Engineer: The target is an archaeal VOC family protein, possibly one domain of it: MPPGFTAVTPYLTVDDPDELLDFAKAAFDAEEVKDQRALGPDGKLMHTAFRVEGCIIETGRASSSWKALPAAIHLYVRDADAAYGRALKAGGASLHEVRDMEYGERSGAVRDSCGNHWYIATYTGLPAKNR

The starting nanobody, numbered sequentially along its chain: EVQLVESGGGTVQPGGSLRLSCEVSGTINKPLLMGWDRQAPGKQRELVATILQNGRTIYADSVKGRFAISRDKDKNTVYLEMNNLKPEDTAVYYCDVLAKLSWDDKNELSWGQGTQVTVSS

A model of the two together, with the target as the first chain:
């Protein structure tokens, strides 16, 4: 397994990997894994990877042979309100506002410009374990 | 520390125009985005417009076609051109920036003190 990758590593096939990368940087403080960057002959970004909360996500440009495949990502962050707000500023569309969930998290959801859903959560624990 | 100073607010009649400016000072490194929020009395703060590092712009539906965000490439200054202003645009307008501070490896969202825009007949 390459350094920093996990056995299950998401791969997001999208129409514009540059848009996804820019969104993830602004919304979630993502950092590109630049040694994974691959350009096509015309200089378009064909593949890269970025790290969010210590986990690697890969992305690649869709084609007629590899169509865009919207995904859903449940992302744990320290401050879901802040990350949700940043996601909207970065061009995400709200699916629902941040609220407290009965199953021990504060979460909201956004759709990015590539069609992926991001469920942005801060784990708060079960009521008997609140700290 | 980062400091944001908004200017250009004021009172105008419906249909009027204003240009807001925000100068960002202090130690920051290549902003990922700059933008404007607003808050009317008794209402929640809402997004107005954002400009991303690559120049892409994002607008709230309520201001599309009337407002234009831009930035000065040589300074950390962002502008909001507001045209065809309506009474519902009355609010305090806040500038914000998402950027790394010097030597800090995290991006932080910072806000200014705000400038008042009033649209009244």
């Amino acid at each position: 397994m390459p350094p920093g990758f996990t056995a299950v590593t998401p791969y997001l096939t999208v129409d514009d990997p540059d848009e996804l990368l820019d969104f993830a940087k602004a919304a979630f403080d993502a950092e590109e894994v630049k040694d994974q960057r691959a350009l096509g002959p015309d200089g378009k970004l064909m593949h890269t990877a970025f790290r969010v909360e210590g986990c690697i996500i890969e992305t690649g440009r869709a084609s007629s042979s590899w169509k865009a495949l919207p995904a859903a990502i449940h992302l744990y962050v320290r401050d879901a309100d802040a990350a949700y707000g940043r996601a909207l500023k970065a061009g995400g569309a709200s699916l629902h506002e941040v609220r407290d969930m009965e199953y021990g998290e504060r979460s909201g959801a956004v759709r990015d410009s590539c069609g992926n859903h991001w469920y942005i959560a801060t784990y708060t624990g079960l009521p008997a374990k609140n700290r | 520390e980062v400091q944001l100073v908004e200017s250009g607010g004021g009172t105008v009649q419906p249909g009027g125009s204003l240009r807001l400016s925000c100068e960002v000072s202090g130690t920051i490194n290549k902003p990922l985005l700059m933008g404007w929020d607003r808050q009317a009395p008794g209402k929640q703060r809402e997004l107005v417009a954002t400009i991303l590092q690559n120049g892409r712009t994002i607008y709230a539906d309520s201001v599309k076609g009337r407002f234009a965000i831009s930035r000065d490439k040589d300074k950390n200054t962002v502008y909001l051109e507001m045209n065809n202003l309506k009474p519902e645009d009355t609010a305090v307008y806040y500038c914000d920036v998402l950027a790394k501070l010097s030597w800090d490896d995290k991006n932080e969202l910072s806000w200014g003190q705000g400038t008042q825009v009033t649209v009244s007949s």

Analyst: Every structure and binding effect here is computed, and none of these binders has been made or tested.

Engineer: The first round pairs D105F with N107D in CDR3. True or false: they favor binding.

Analyst: False; they are predicted to disfavor it, so the starting design remains the template. Binder N107 hydrogen-bonds to target D29, while D105 only grazes target E31. The variant has no reliable pose. An aspartate facing D29 could be repelled, but the two changes cannot be separated.

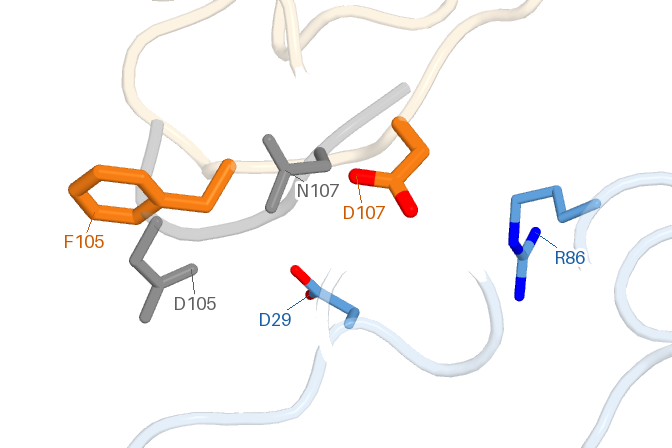
N107D and D105F near target D29 and R86, with old side chains gray, new ones orange and target residues blue. Dashes in these pictures mark polar contacts in a single prediction; the text counts only contacts that most of the models share.

Engineer: Would L52F with G55D, both in CDR2, hurt the binder's grip?

Analyst: No, the predicted grip improves greatly, and this becomes the template. Binder L52 only brushes target K89 and A90, whereas F52 rests against D22 and A90, both in helices. The larger ring plausibly fills space that leucine leaves open. Position 55 makes no lasting contact either way, though it could contribute indirectly.

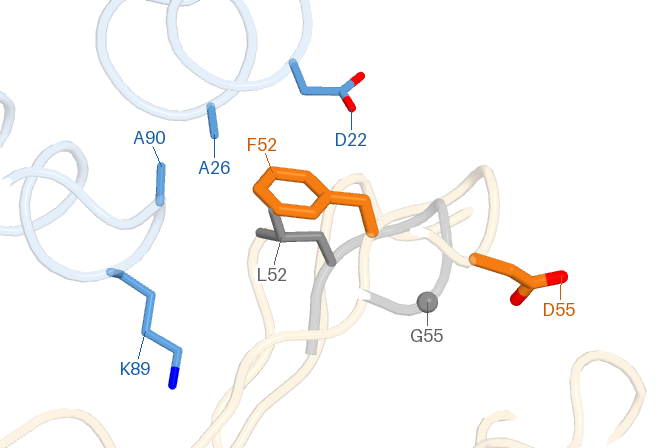
L52F and G55D with target D22, A26, K89 and A90.

Engineer: Does R56W, in CDR2, do anything to binding?

Analyst: Yes, it sharply weakens predicted binding, so the template stays. Binder R56 lies against target E19 and D22 and forms a salt bridge with D22. With tryptophan, no dependable pose emerges. A bulky, largely nonpolar ring probably suits this acidic patch poorly.

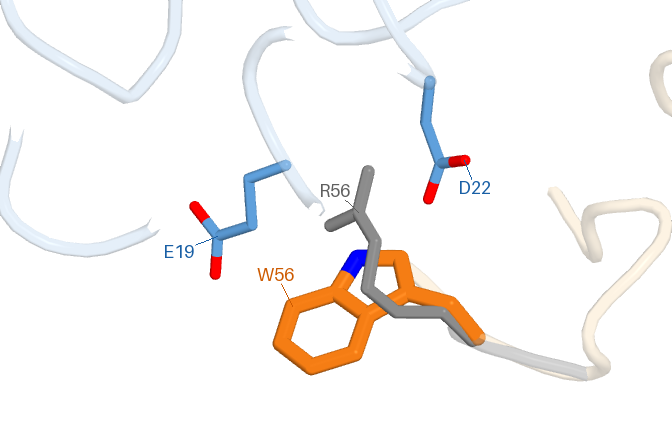
R56W, laid onto the earlier design's pose, beside target E19 and D22.

Engineer: Does N54S, in the same loop, reduce binding?

Analyst: No, it increases predicted binding and is carried forward. Asparagine and serine both hydrogen-bond to target D22, so the contacts alone don't explain the gain. The shorter serine may make that bond with less crowding.

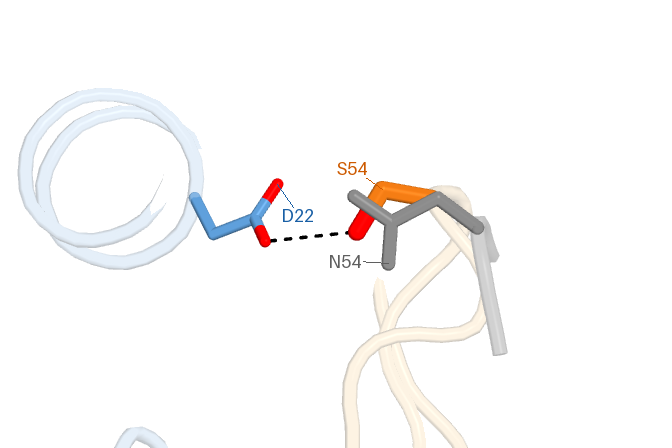
N54S beside target D22.

Engineer: True or false: L98T, in CDR3, favors binding.

Analyst: False; it is expected to disfavor binding, and we keep leucine. Binder L98 nestles against target A26 and R86, which threonine hardly reaches. Binder L109 also loses R86, and new contacts from L32, L33 and N107 don't compensate. A smaller, more polar residue seems to cover the alanine and the arginine's hydrocarbon stem less well.

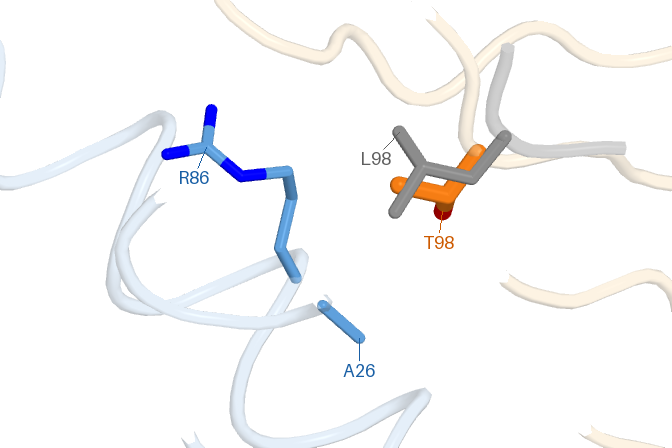
L98T with target A26 and R86.

Engineer: Would N29R and L32F in CDR1, plus A99V and K106R in CDR3, hurt the grip?

Analyst: Yes, the modelled grip is much weaker, so the template stands. Binder F32 meets target K25 and A26 more fully than leucine does, positions 29 and 99 stay out of steady contact, and R106 skims target D29 and R78. Binder K100 gains a salt bridge to target E31, while N107 loses its backbone hydrogen bond to R86. These mixed shifts single out no culprit.

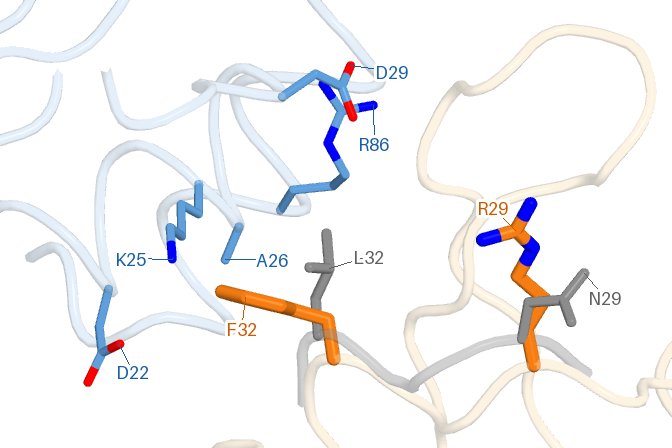
L32F and N29R with target D22, K25, A26, D29 and R86.

Engineer: Do Q53E in CDR2 and K106R in CDR3 do anything to binding?

Analyst: Not really; the prediction is about neutral, and the template is unchanged. Binder Q53 has no steady partner, and glutamate only grazes target K25. Lysine or arginine at 106 leaves a positive charge near target R78, so the electrostatics there presumably change little.

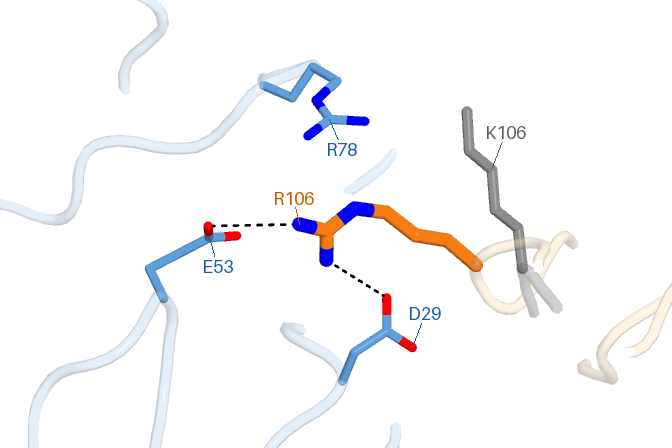
K106R near target D29 and R78.

Engineer: Does I58K in CDR2, together with K106E, reduce binding?

Analyst: Yes, predicted binding falls steeply, and both are dropped. Binder I58 lightly touches target K89, A90 and G91, while K58 meets G91 and forms a salt bridge with E19. Binder E106 turns the like-charge encounter with target R78 into a salt bridge too. However, binder N107 loses its backbone bond to R86. The cause is unclear, but attractive charge pairs evidently guarantee nothing.

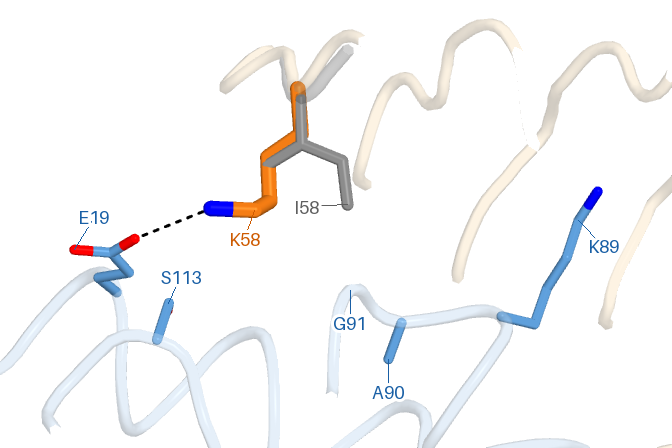
I58K with target E19, K89, A90 and G91.

Engineer: True or false: G35Q in CDR1 with D96W in CDR3 favors binding.

Analyst: False; the pair is predicted to disfavor it strongly, so the template holds. Binder D96 forms a salt bridge with target K89, and G35 has no stable target contact. The variant cannot be placed with confidence. Tryptophan removes the lysine's charge partner and both changes add bulk, so either could be responsible.

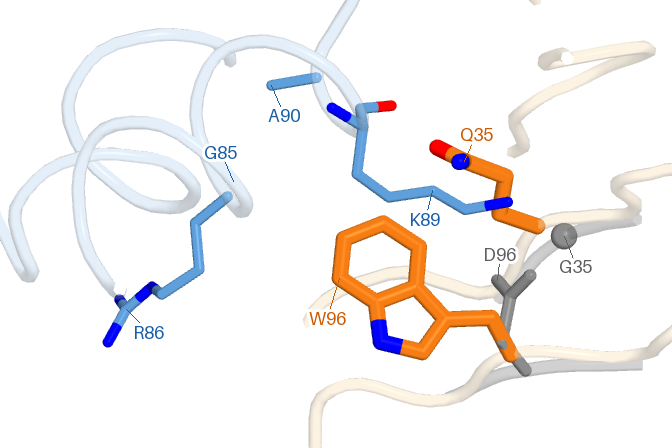
D96W and G35Q, laid onto the earlier design's pose, near target G85, R86, K89 and A90.

Engineer: Would combining N29S, Q53E, L98I and K106R hurt the grip?

Analyst: No, the computed grip improves, and all four enter the template. Isoleucine at binder position 98 touches target R86 and K89, where leucine touches A26 and R86. Binder N107 gains a backbone bond to target D29, L109 loses R86, and position 29 still has no steady partner. Q53E and K106R were neutral as a pair, which points toward L98I or N29S. Isoleucine may fit the hydrocarbon stems of those basic residues well, but its effect isn't isolated.

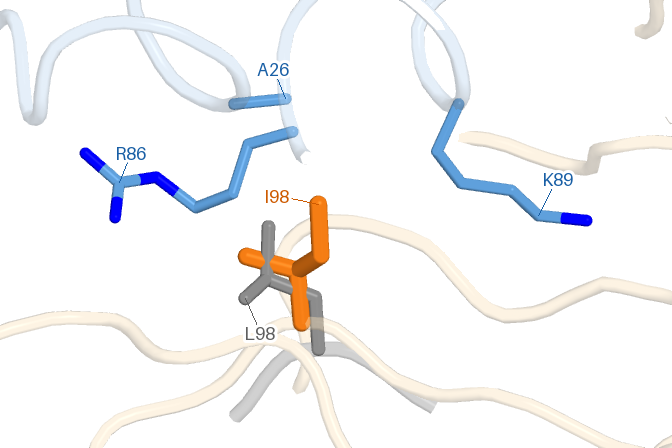
L98I with target A26, R86 and K89.

Engineer: Do P31I in CDR1 and N107V in CDR3 do anything to binding?

Analyst: Yes, they strengthen predicted binding, and both are kept. Binder N107 hydrogen-bonds to target D29 and R86, while valine fits against both without those bonds. Binder K100 gains a salt bridge to D29 and F52 reaches A26, though framework L47 loses K89. A compact valine may let its neighbors settle closer. Position 31 makes no lasting contact, but replacing proline could reshape CDR1.

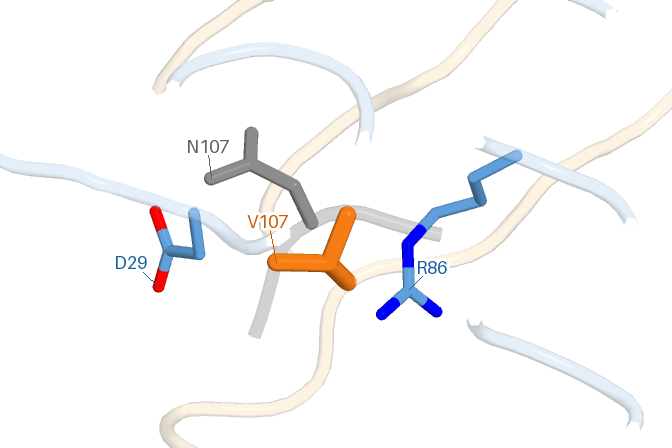
N107V between target D29 and R86.

Engineer: Does I58R alone reduce binding?

Analyst: No, predicted binding holds about level, and the template keeps isoleucine. Either side chain only skims target A90 and G91. Binder L47 regains K89 and R56 adds a salt bridge to E19, without a net benefit. Position 58 looks peripheral, and a positive charge there is not necessarily harmful.

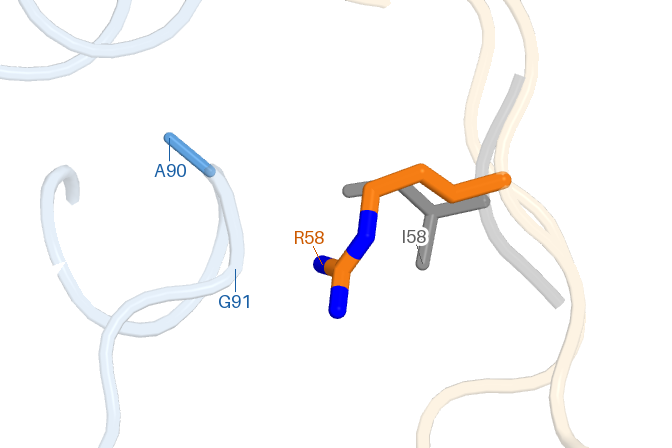
I58R beside target A90 and G91.

Engineer: True or false: I98L with K100P, both in CDR3, favors binding.

Analyst: False; the prediction is far worse, and neither is adopted. Binder L98 keeps target R86 and adds A26, but proline at 100 gives up the salt bridge to D29. Binder F52 also loses A26, and V107 loses R86. Leucine served in earlier templates, so I suspect the proline, which removes a charge and constrains the backbone, though this pair can't prove it.

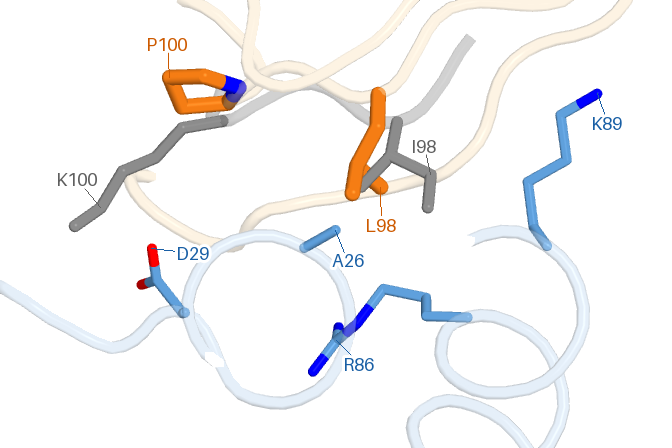
I98L and K100P with target A26, D29, R86 and K89.

Engineer: Would T50S and R56S, in CDR2, hurt the grip?

Analyst: No, it should hold roughly steady in the model, so the template stays. Binder S56 trades arginine's salt bridge for a hydrogen bond to the same target D22. Binder S50 hydrogen-bonds to the backbone of K89, which threonine only brushes, and L47 regains K89. Gains may offset losses. Given the tryptophan result, position 56 may need a polar partner for D22 more than a charge.

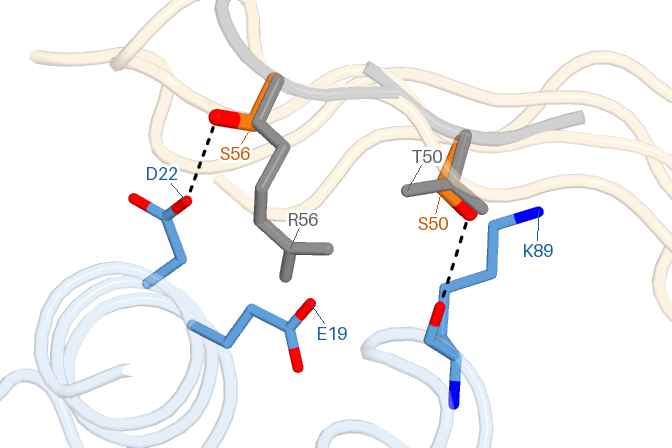
R56S and T50S with target E19, D22 and K89.

Engineer: Do F52M, E53Y and S54G in CDR2, with L109Y in CDR3, do anything to binding?

Analyst: Yes, they weaken predicted binding greatly and are discarded. Binder M52 keeps target D22 and A90 but loses A26, and G54 has no hydroxyl to bond with D22. Y53 loses the faint touch on K25, and Y109 scarcely meets K89, which leucine lies against. Binder L32 and L47 gain contacts, but the several losses probably add up.

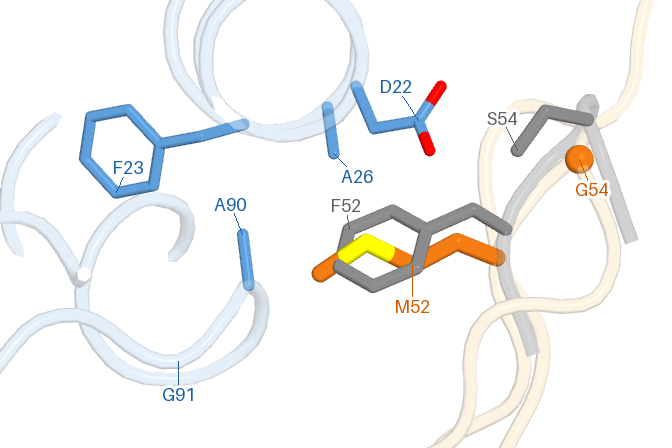
F52M and S54G with target D22, F23, A26, A90 and G91.

Engineer: Does V107Y, in CDR3, reduce binding?

Analyst: Yes, it lowers predicted binding, so valine stays. Backbone hydrogen bonds to target D29 and R86 replace valine's close fit. Although binder L47 regains K89, L33 and F52 lose A26, and K100 loses its salt bridge to D29. The large ring may shift the binder enough to loosen contacts elsewhere.

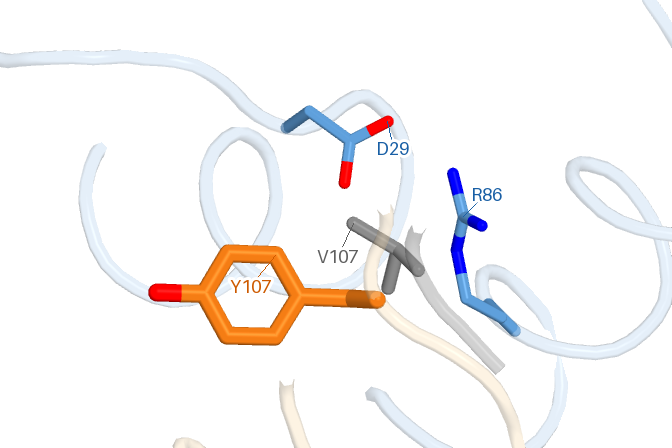
V107Y beside target D29 and R86.

Engineer: Which design comes out best overall?

Analyst: The template from round eleven, with a confidently modelled interface and far better predicted binding than the start. It carries N29S, P31I, L52F, Q53E, N54S, G55D, L98I, K106R and N107V: EVQLVESGGGTVQPGGSLRLSCEVSGTISKILLMGWDRQAPGKQRELVATIFESDRTIYADSVKGRFAISRDKDKNTVYLEMNNLKPEDTAVYYCDVIAKLSWDDRVELSWGQGTQVTVSS

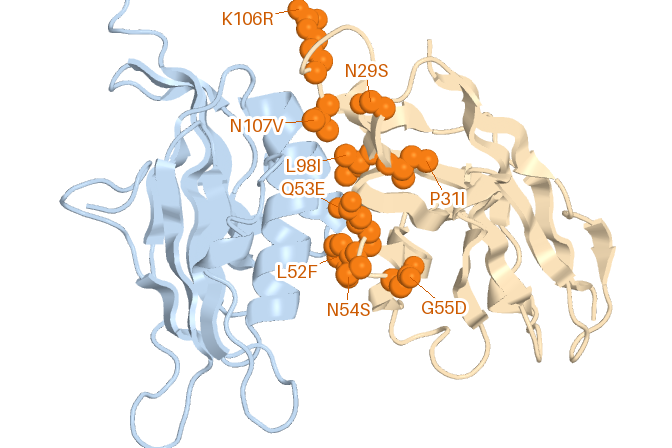
The final complex, with the target pale blue, the binder pale orange and side chains that differ from the start as orange spheres.

Engineer: What does this target want from a binder?

Analyst: The predictions favor nonpolar cover across its helices, with polar partners for the charged residues. That means phenylalanine at binder position 52 against target D22, A26 and A90, with binder L33 alongside. They also favor aliphatic residues at 98 and 109 against target R86 and K89, and a compact valine at 107 between D29 and R86.

Target D22 is best served by serine at binder position 54 and a polar donor at 56, either arginine or, alongside T50S, serine. Binder D96 and framework D37 pair with target K89, and binder K100 pairs with D29, though none of these was changed alone.

The predictions disfavor tryptophan at 56, threonine at 98 and tyrosine at 107. Tryptophan at 96, proline at 100 and aspartate at 107 are suspect, but appear only in combinations. Extra salt bridges or hydrogen bonds are no reason to accept a change that loosens the existing fit.